Engineer: The binder covers a mostly helical surface, with an adjoining loop, on glutamyl-tRNA amidotransferase from a Myxococcales bacterium.

The target sequence, possibly a single domain, is: MRKQLAQTQRSKMMAIQDDLNTKMKAAMKARDKQMLGLIRMLKSKMGERTIGSGFTGDVNDALWLEVMEKYCKSQKKALAQFEEIDRPEAQEHVDQIKWELETVGAWLPKKADEATMRQWVDDAVAGLGGPTAHFGAVMGAVMKAHKAEVDPGLVRRLVEQALSN

The starting design, an 88-residue minibinder, is: SDEDEDELLEELEEFLEKEGMDKREIRKLMKMLKSKKAKSYKEVRKAFVEFIRKVLKKIEGDPDKKFQAYEFVIRVFEFLRERRRARR

Predicted complex (target, then binder):
Amino acid sequence: MRKQLAQTQRSKMMAIQDDLNTKMKAAMKARDKQMLGLIRMLKSKMGERTIGSGFTGDVNDALWLEVMEKYCKSQKKALAQFEEIDRPEAQEHVDQIKWELETVGAWLPKKADEATMRQWVDDAVAGLGGPTAHFGAVMGAVMKAHKAEVDPGLVRRLVEQALSN
Amino acid sequence: SDEDEDELLEELEEFLEKEGMDKREIRKLMKMLKSKKAKSYKEVRKAFVEFIRKVLKKIEGDPDKKFQAYEFVIRVFEFLRERRRARR
């Protein structure tokens, strides 16, 4: 870490990167190959994201969350595939992926439960004209207010349900 | 700091030379990264991204080198972001 006081006084926008760097140094000292491998993978995914066609943004916490969430989605899909394989070597992959999801999850904001998301959808519908509210406007309102806390697919389903009556 | 910035750029230059990139192009890139004059953030970033894509294509079959390249990408973007903020 370049300057501890500067990090504390600077934007929260870099807290994830600083924590990853701190954890990488600790893992190197402890010779923790598992943690090192995960952090190297996450940094590689970030690098790929930043040099991708059309990307013009900055590396910040929001981008780290995007990269981490995408990685976790990919790993959840892989987990489901390995759990269907009835062979001992598949269990090693299952265990590794479960550990990765738990470890990366510590950086991710906790998602609201379905009941909370339903309440946010109901509030948005009520604020935009009740059952006659436009789907896109309701989605937009929920995502504007709660994007980091929601599963967009679940929110879409809840909005569809709320507007179908 | 200036010392950390100099170390980053020195490490990057060594990496690019070791991977066999054209020395004239490396020198051009390093000059752009080291300059504190009013070149736009977007122009310097674009030049760096175009250069590093060539490096990544050249080292495509080597996971450790690819990680090193991506680590430099992250560090250089942080360096450029810090410079942009200091100019304001």

Analyst: The binder's third helix meets target Ile51 and the loop after it, while its fourth helix runs across the surface from target Arg40 to Arg10. Every structure and binding outcome here is computed by a predictive model, and none is measured. Each variant mutates the best binder so far, the incumbent, and is compared with it.

Engineer: Take valine 73 to alanine. Binder Val73, in the fourth helix, rests against target Ile51. Does the variant retain, exceed or fall short of the incumbent's binding?

Analyst: It falls far short in the prediction. No reliable bound arrangement emerges, so there are no new contacts to describe. Alanine lacks valine's branching methyl groups and probably leaves the target's hydrophobic Ile51 poorly covered.

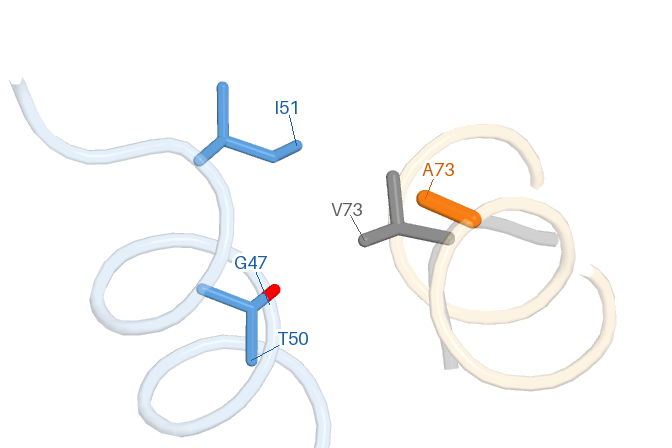
Valine 73 to alanine, with the old side chain gray, the new one orange, and target Gly47, Thr50 and Ile51 blue. Dashes in these pictures mark polar contacts in a single prediction; a bond that most other predictions lack is treated as absent in the text.

Engineer: I'm thinking about phenylalanine 67 to tryptophan. That fourth-helix ring lies against target Met24, Arg40 and Lys43. Is it worth it?

Analyst: Probably not; binding is predicted to fall. The binder's placement becomes uncertain. The larger ring may be awkward to fit in this particular design, though no contacts are available to confirm that.

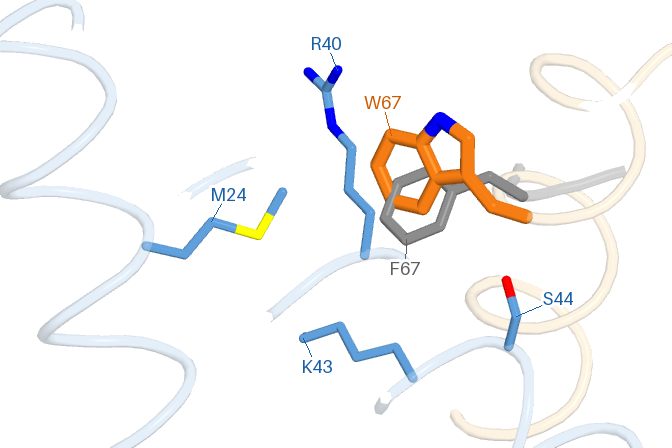
Phenylalanine 67 to tryptophan, beside target Met24, Arg40, Lys43 and Ser44.

Engineer: Binder Val49 touches target Ile51 from the third helix. What happens to binding if we go with valine 49 to phenylalanine?

Analyst: Predicted binding gets much weaker, and the model cannot settle on a complex. Both residues are hydrophobic, so the likely problem is size: an aromatic ring may crowd a space that suits compact valine.

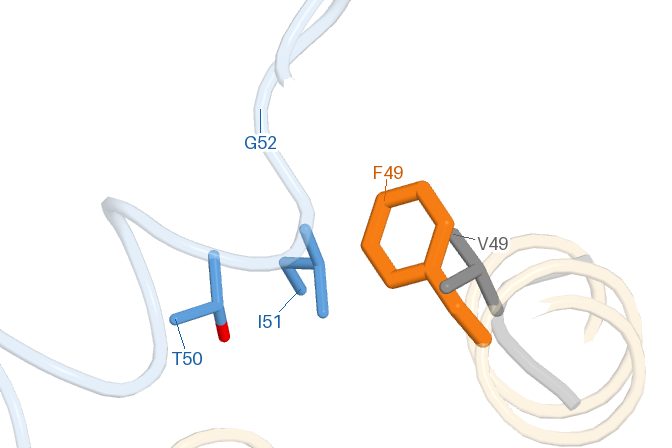
Valine 49 to phenylalanine, laid onto the earlier design's pose, with target Thr50, Ile51 and Gly52.

Engineer: Binder Asp64, in the fourth helix, forms a salt bridge with target Arg40. Does aspartate 64 to glutamine bring stronger binding?

Analyst: No, modelled binding weakens sharply, with no dependable docking. Glutamine can form hydrogen bonds but has no negative charge, which suggests that the charge pair helps anchor this end of the helix.

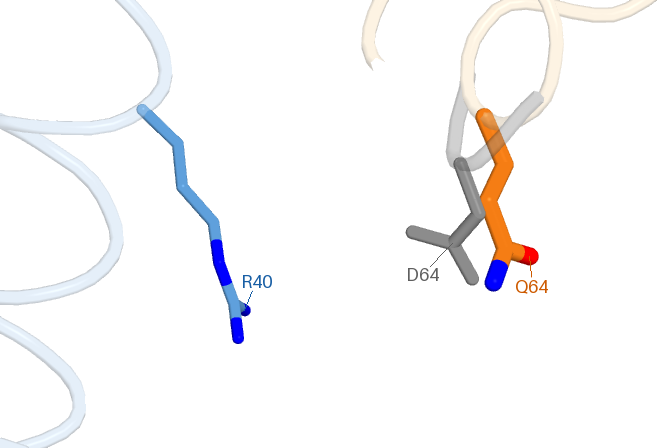
Aspartate 64 to glutamine, with target Arg40.

Engineer: I need a binder at least as good as the incumbent. Binder Tyr70, in the fourth helix, lies across target Ser44, Gly47 and Glu48. Does tyrosine 70 to alanine clear that bar?

Analyst: No, it is predicted to miss by a wide margin, and its position on the target is unresolved. Glycine has no side chain, so target Gly47 probably leaves a shallow hollow that a broad ring covers and alanine cannot.

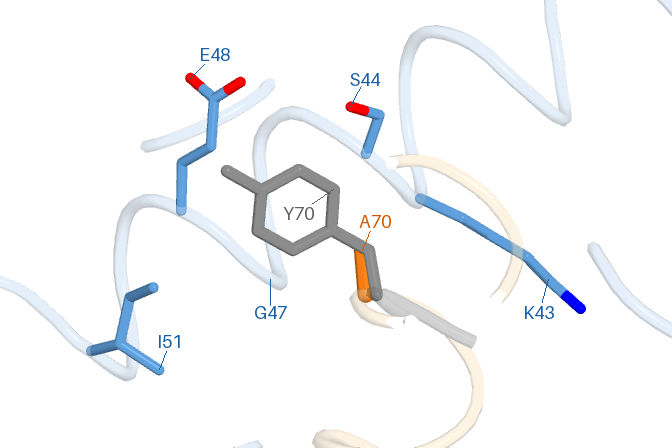
Tyrosine 70 to alanine, facing target Lys43, Ser44, Gly47, Glu48 and Ile51.

Engineer: In the same helix, binder Glu71 makes a salt bridge with target Lys43. Does glutamate 71 to aspartate retain, exceed or fall short of the incumbent's binding?

Analyst: It exceeds it in the prediction and becomes the incumbent. Asp71 keeps the bridge, while binder Arg45 loses its hydrogen bond to the backbone of target Phe55. A shorter acid may hold the lysine with less flexibility to give up, but the contacts alone do not explain the gain.

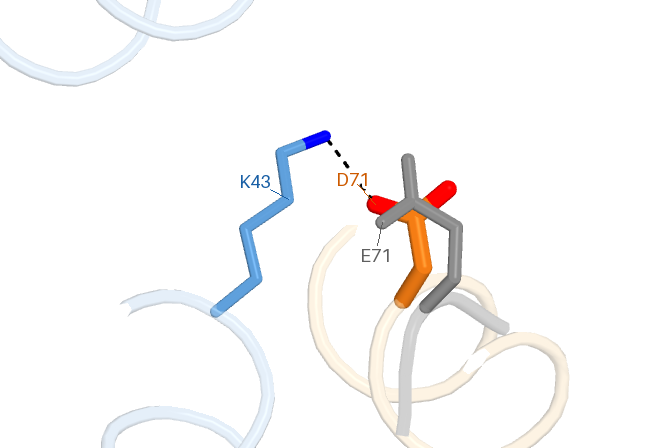
Glutamate 71 to aspartate, with target Lys43.

Engineer: Would tyrosine 70 to serine be worthwhile? It replaces the ring over target Ser44, Gly47 and Glu48 with a small polar group.

Analyst: Probably not; a large drop in binding is predicted. Ser70 reaches only target Ser44. Elsewhere, binder Arg53, Leu56 and Lys66 gain contacts with target Gly52, Ile51 and Glu48, respectively, while binder Val73, Phe77 and Arg81 lose theirs with target Ile51, Phe55 and Asp58. The interface seems to shift without the ring, and a hydroxyl alone appears to be no substitute.

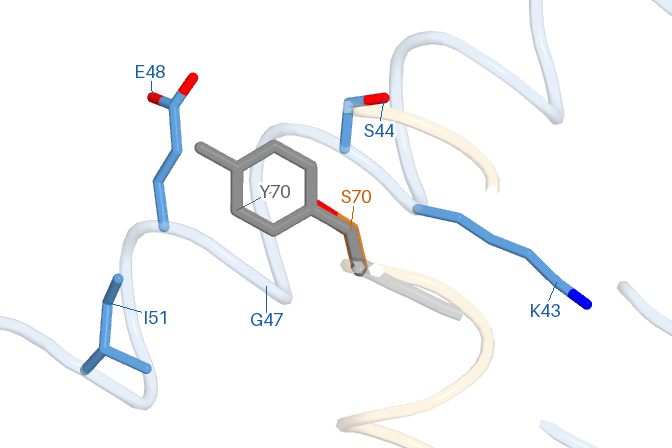
Tyrosine 70 to serine, facing target Lys43, Ser44, Gly47, Glu48 and Ile51.

Engineer: Binder Glu78, in the fourth helix, hydrogen-bonds to target Gln17. What happens with glutamate 78 to isoleucine?

Analyst: Predicted binding improves, so Ile78 joins Asp71 in the incumbent. It nestles against target Met14, Gln17 and Val59, a largely nonpolar patch where hydrophobic packing probably outweighs the lost hydrogen bond. The gain comes even though binder Ile74 loses contact with target Trp64, and binder Arg81 now sits near the similarly charged target Arg10.

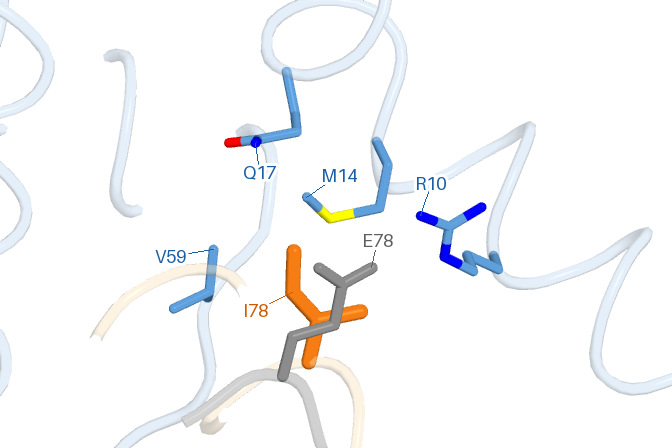
Glutamate 78 to isoleucine, among target Arg10, Met14, Gln17 and Val59.

Engineer: From the third helix, binder Arg45 hydrogen-bonds to the backbone of target Thr56 and Gly57 and leans on that threonine. Does arginine 45 to proline strengthen binding?

Analyst: No, computed binding is far weaker, and no convincing complex forms. Proline cannot donate those hydrogen bonds to the loop, and it may also distort the binder's helix. This variant cannot separate the two effects.

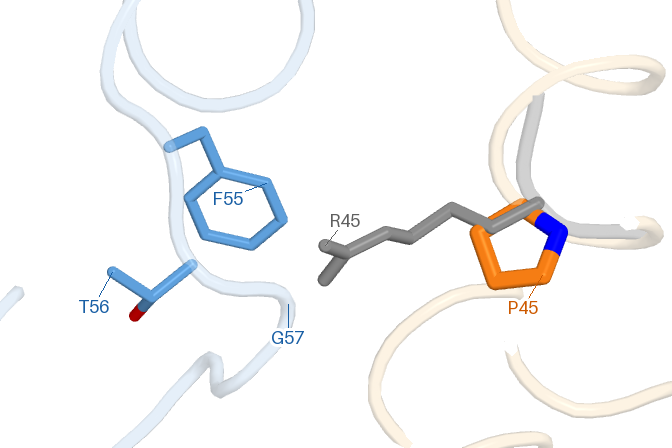
Arginine 45 to proline, beside target Phe55, Thr56 and Gly57.

Engineer: Binder Lys18, in the first helix, has no consistent contact with the target. Is lysine 18 to glutamate at least as good as the incumbent?

Analyst: Yes, it matches it in predicted binding, though the incumbent stays. Glu18 also finds no lasting partner on the target, so the charge reversal is probably too distant to matter.

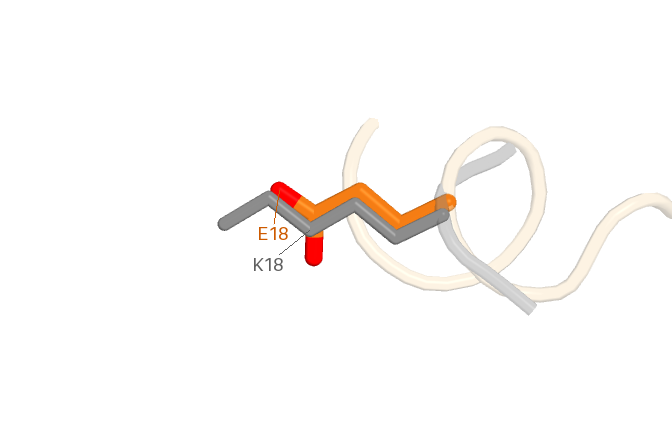
Lysine 18 to glutamate, with no target residue close enough to draw.

Engineer: Binder Asp4 is also in the first helix and off the interface. Where does aspartate 4 to glutamate stand against the incumbent?

Analyst: It retains about the same predicted binding and is not carried forward. Glu4 keeps the charge and adds a little length, but still does not engage the target.

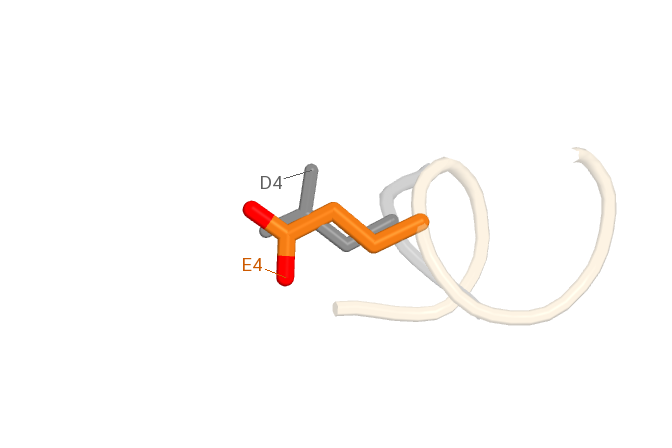
Aspartate 4 to glutamate, with no target residue within drawing range.

Engineer: Its neighbour Glu5 has no stable target contact either. Is glutamate 5 to glutamine worth making?

Analyst: Not for binding; no change is expected, and the incumbent stands. Gln5 stays off the interface. Binder Arg81 and Glu82 both lose their closeness to target Arg10, with no evident net effect.

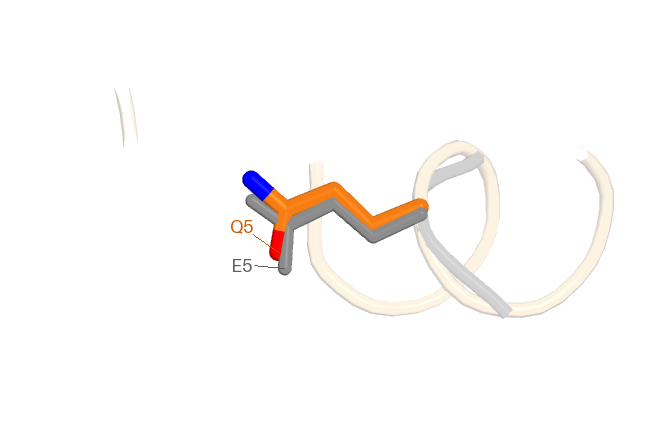
Glutamate 5 to glutamine, with no target residue near enough to show.

Engineer: Binder Ile52, in the third helix, only grazes target Ile51. What happens if we go with isoleucine 52 to asparagine?

Analyst: Binding gets far weaker in the model, which no longer places the binder with any certainty. So slight a contact hardly explains that. Ile52 may support the binder's own helix packing or the hydrophobic surroundings of target Ile51, and polar asparagine would suit neither role.

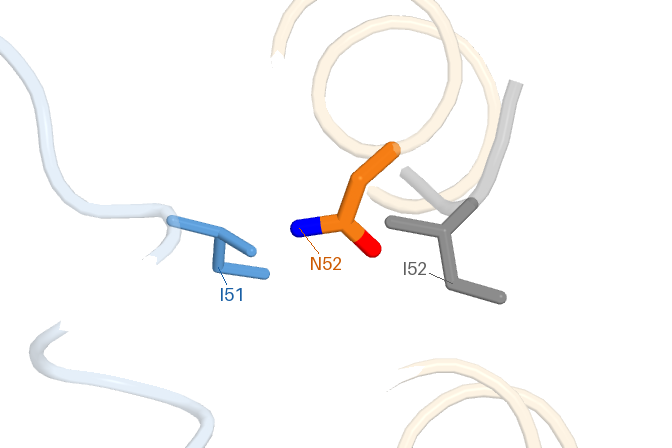
Isoleucine 52 to asparagine, laid onto the earlier design's pose, with target Ile51.

Engineer: With Asp71 and Ile78 in the binder, its Phe67 still meets target Met24, Arg40 and Lys43. Does phenylalanine 67 to tryptophan bring stronger binding in this background?

Analyst: No; predicted binding matches the incumbent's, so Phe67 stays. Trp67 touches the same residues, and binder Asp71 gains packing against target Lys43. Since this mutation hurts the starting design, tolerance seems to depend on context. The shorter Asp71 may leave more room, although Ile78 differs too.

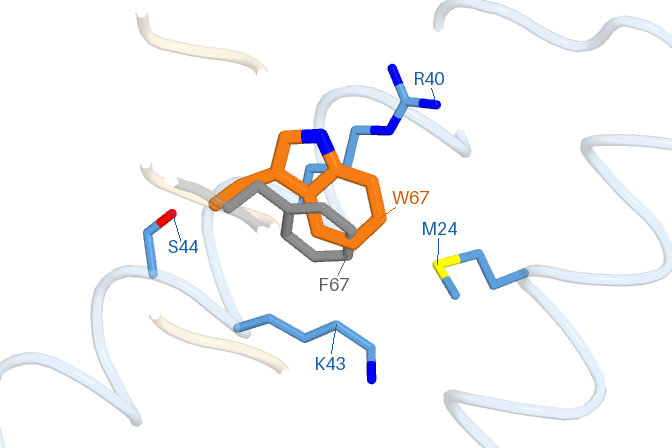
Phenylalanine 67 to tryptophan, with target Met24, Arg40, Lys43 and Ser44.

Engineer: Tyrosine 70 to isoleucine puts a branched hydrophobic group where the ring covers target Ser44, Gly47 and Glu48. Does it at least equal the incumbent?

Analyst: No, it falls far short in predicted binding and has no well-defined place on the target. Taken with alanine and serine, this suggests that the site needs the reach and flat shape of the ring, beyond simple hydrophobicity.

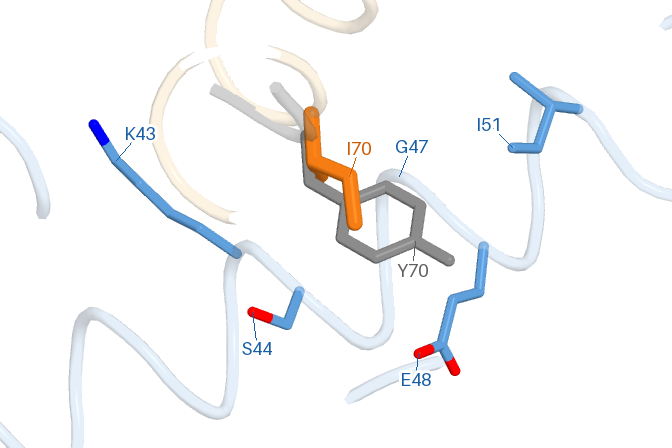
Tyrosine 70 to isoleucine, facing target Lys43, Ser44, Gly47, Glu48 and Ile51.

Engineer: Binder Glu82, late in the fourth helix, lies against target Arg10. Does glutamate 82 to aspartate retain, exceed or fall short of the incumbent's binding?

Analyst: It retains it in the prediction, and Glu82 is kept. Asp82 has no persistent target contact, and binder Arg81 is no longer close to target Arg10. Either this edge contact matters little, or its loss is offset by reduced repulsion.

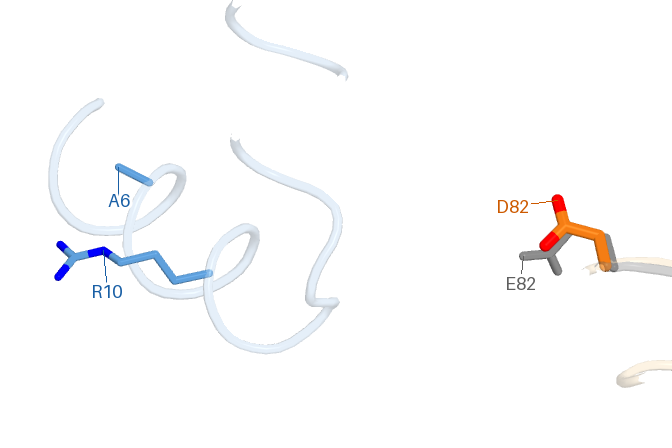
Glutamate 82 to aspartate, with target Ala6 and Arg10.

Engineer: I'm considering arginine 81 to glutamine. This fourth-helix arginine touches target Asp58, hydrogen-bonds to the backbone of target Val59, and sits near target Arg10. Is it worth it?

Analyst: Probably, yes. A gain in binding is predicted, and the variant becomes the incumbent. Gln81 keeps the Asp58 contact and the backbone hydrogen bond, and adds packing against target Val59. Being neutral, it likely relieves repulsion from target Arg10 while still donating a hydrogen bond.

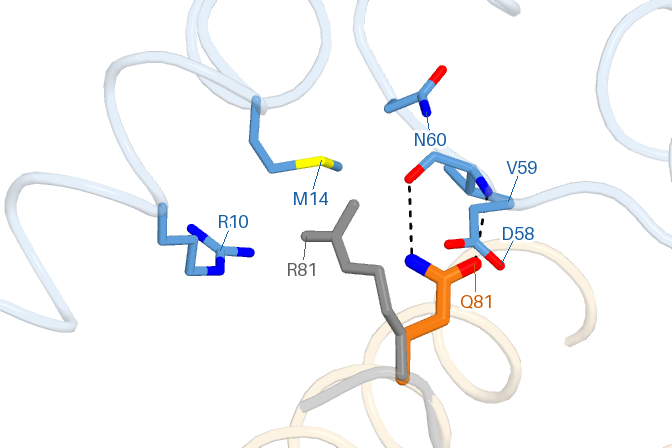
Arginine 81 to glutamine, among target Arg10, Met14, Asp58, Val59 and Asn60.

Engineer: Which design is best overall?

Analyst: The one combining glutamate 71 to aspartate, glutamate 78 to isoleucine and arginine 81 to glutamine. It is predicted to bind far better than the start, with a confidently modelled interface.

Its sequence is: SDEDEDELLEELEEFLEKEGMDKREIRKLMKMLKSKKAKSYKEVRKAFVEFIRKVLKKIEGDPDKKFQAYDFVIRVFIFLQERRRARR

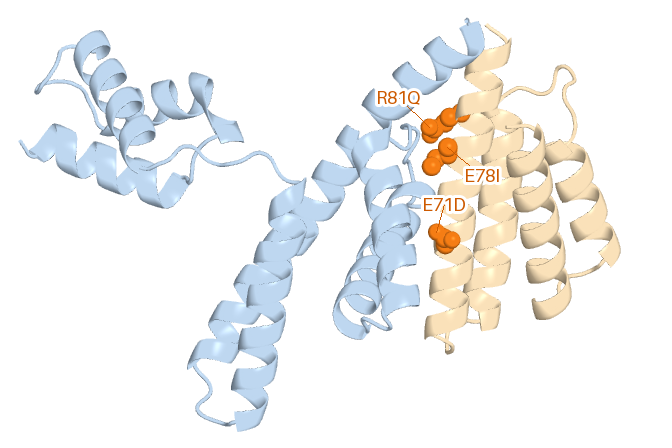
The whole final complex, with the target pale blue, the binder pale orange, and the changed binder side chains Asp71, Ile78 and Gln81 as orange spheres.

Engineer: What does this target want from a binder?

Analyst: The predictions favor compact hydrophobic side chains around target Ile51, supplied by binder Val49, Ile52 and Val73, and the broad ring of binder Tyr70 over target Gly47. Binder Phe67 covers target Met24, where tryptophan offers no advantage. They also favor acids facing target Arg40 and Lys43, namely binder Asp64 and Asp71, and binder Arg45 donating hydrogen bonds to the target loop's backbone. Near target Met14 and Val59, they favor a hydrophobic residue at binder position 78 and a neutral hydrogen-bond donor at 81.

They argue against shrinking binder Val73, enlarging Val49, making Ile52 polar, removing the ring of Tyr70, neutralizing Asp64, putting proline at 45, or keeping a positive charge beside target Arg10. The mutations in the binder's first helix, away from the interface, leave predicted binding essentially unchanged.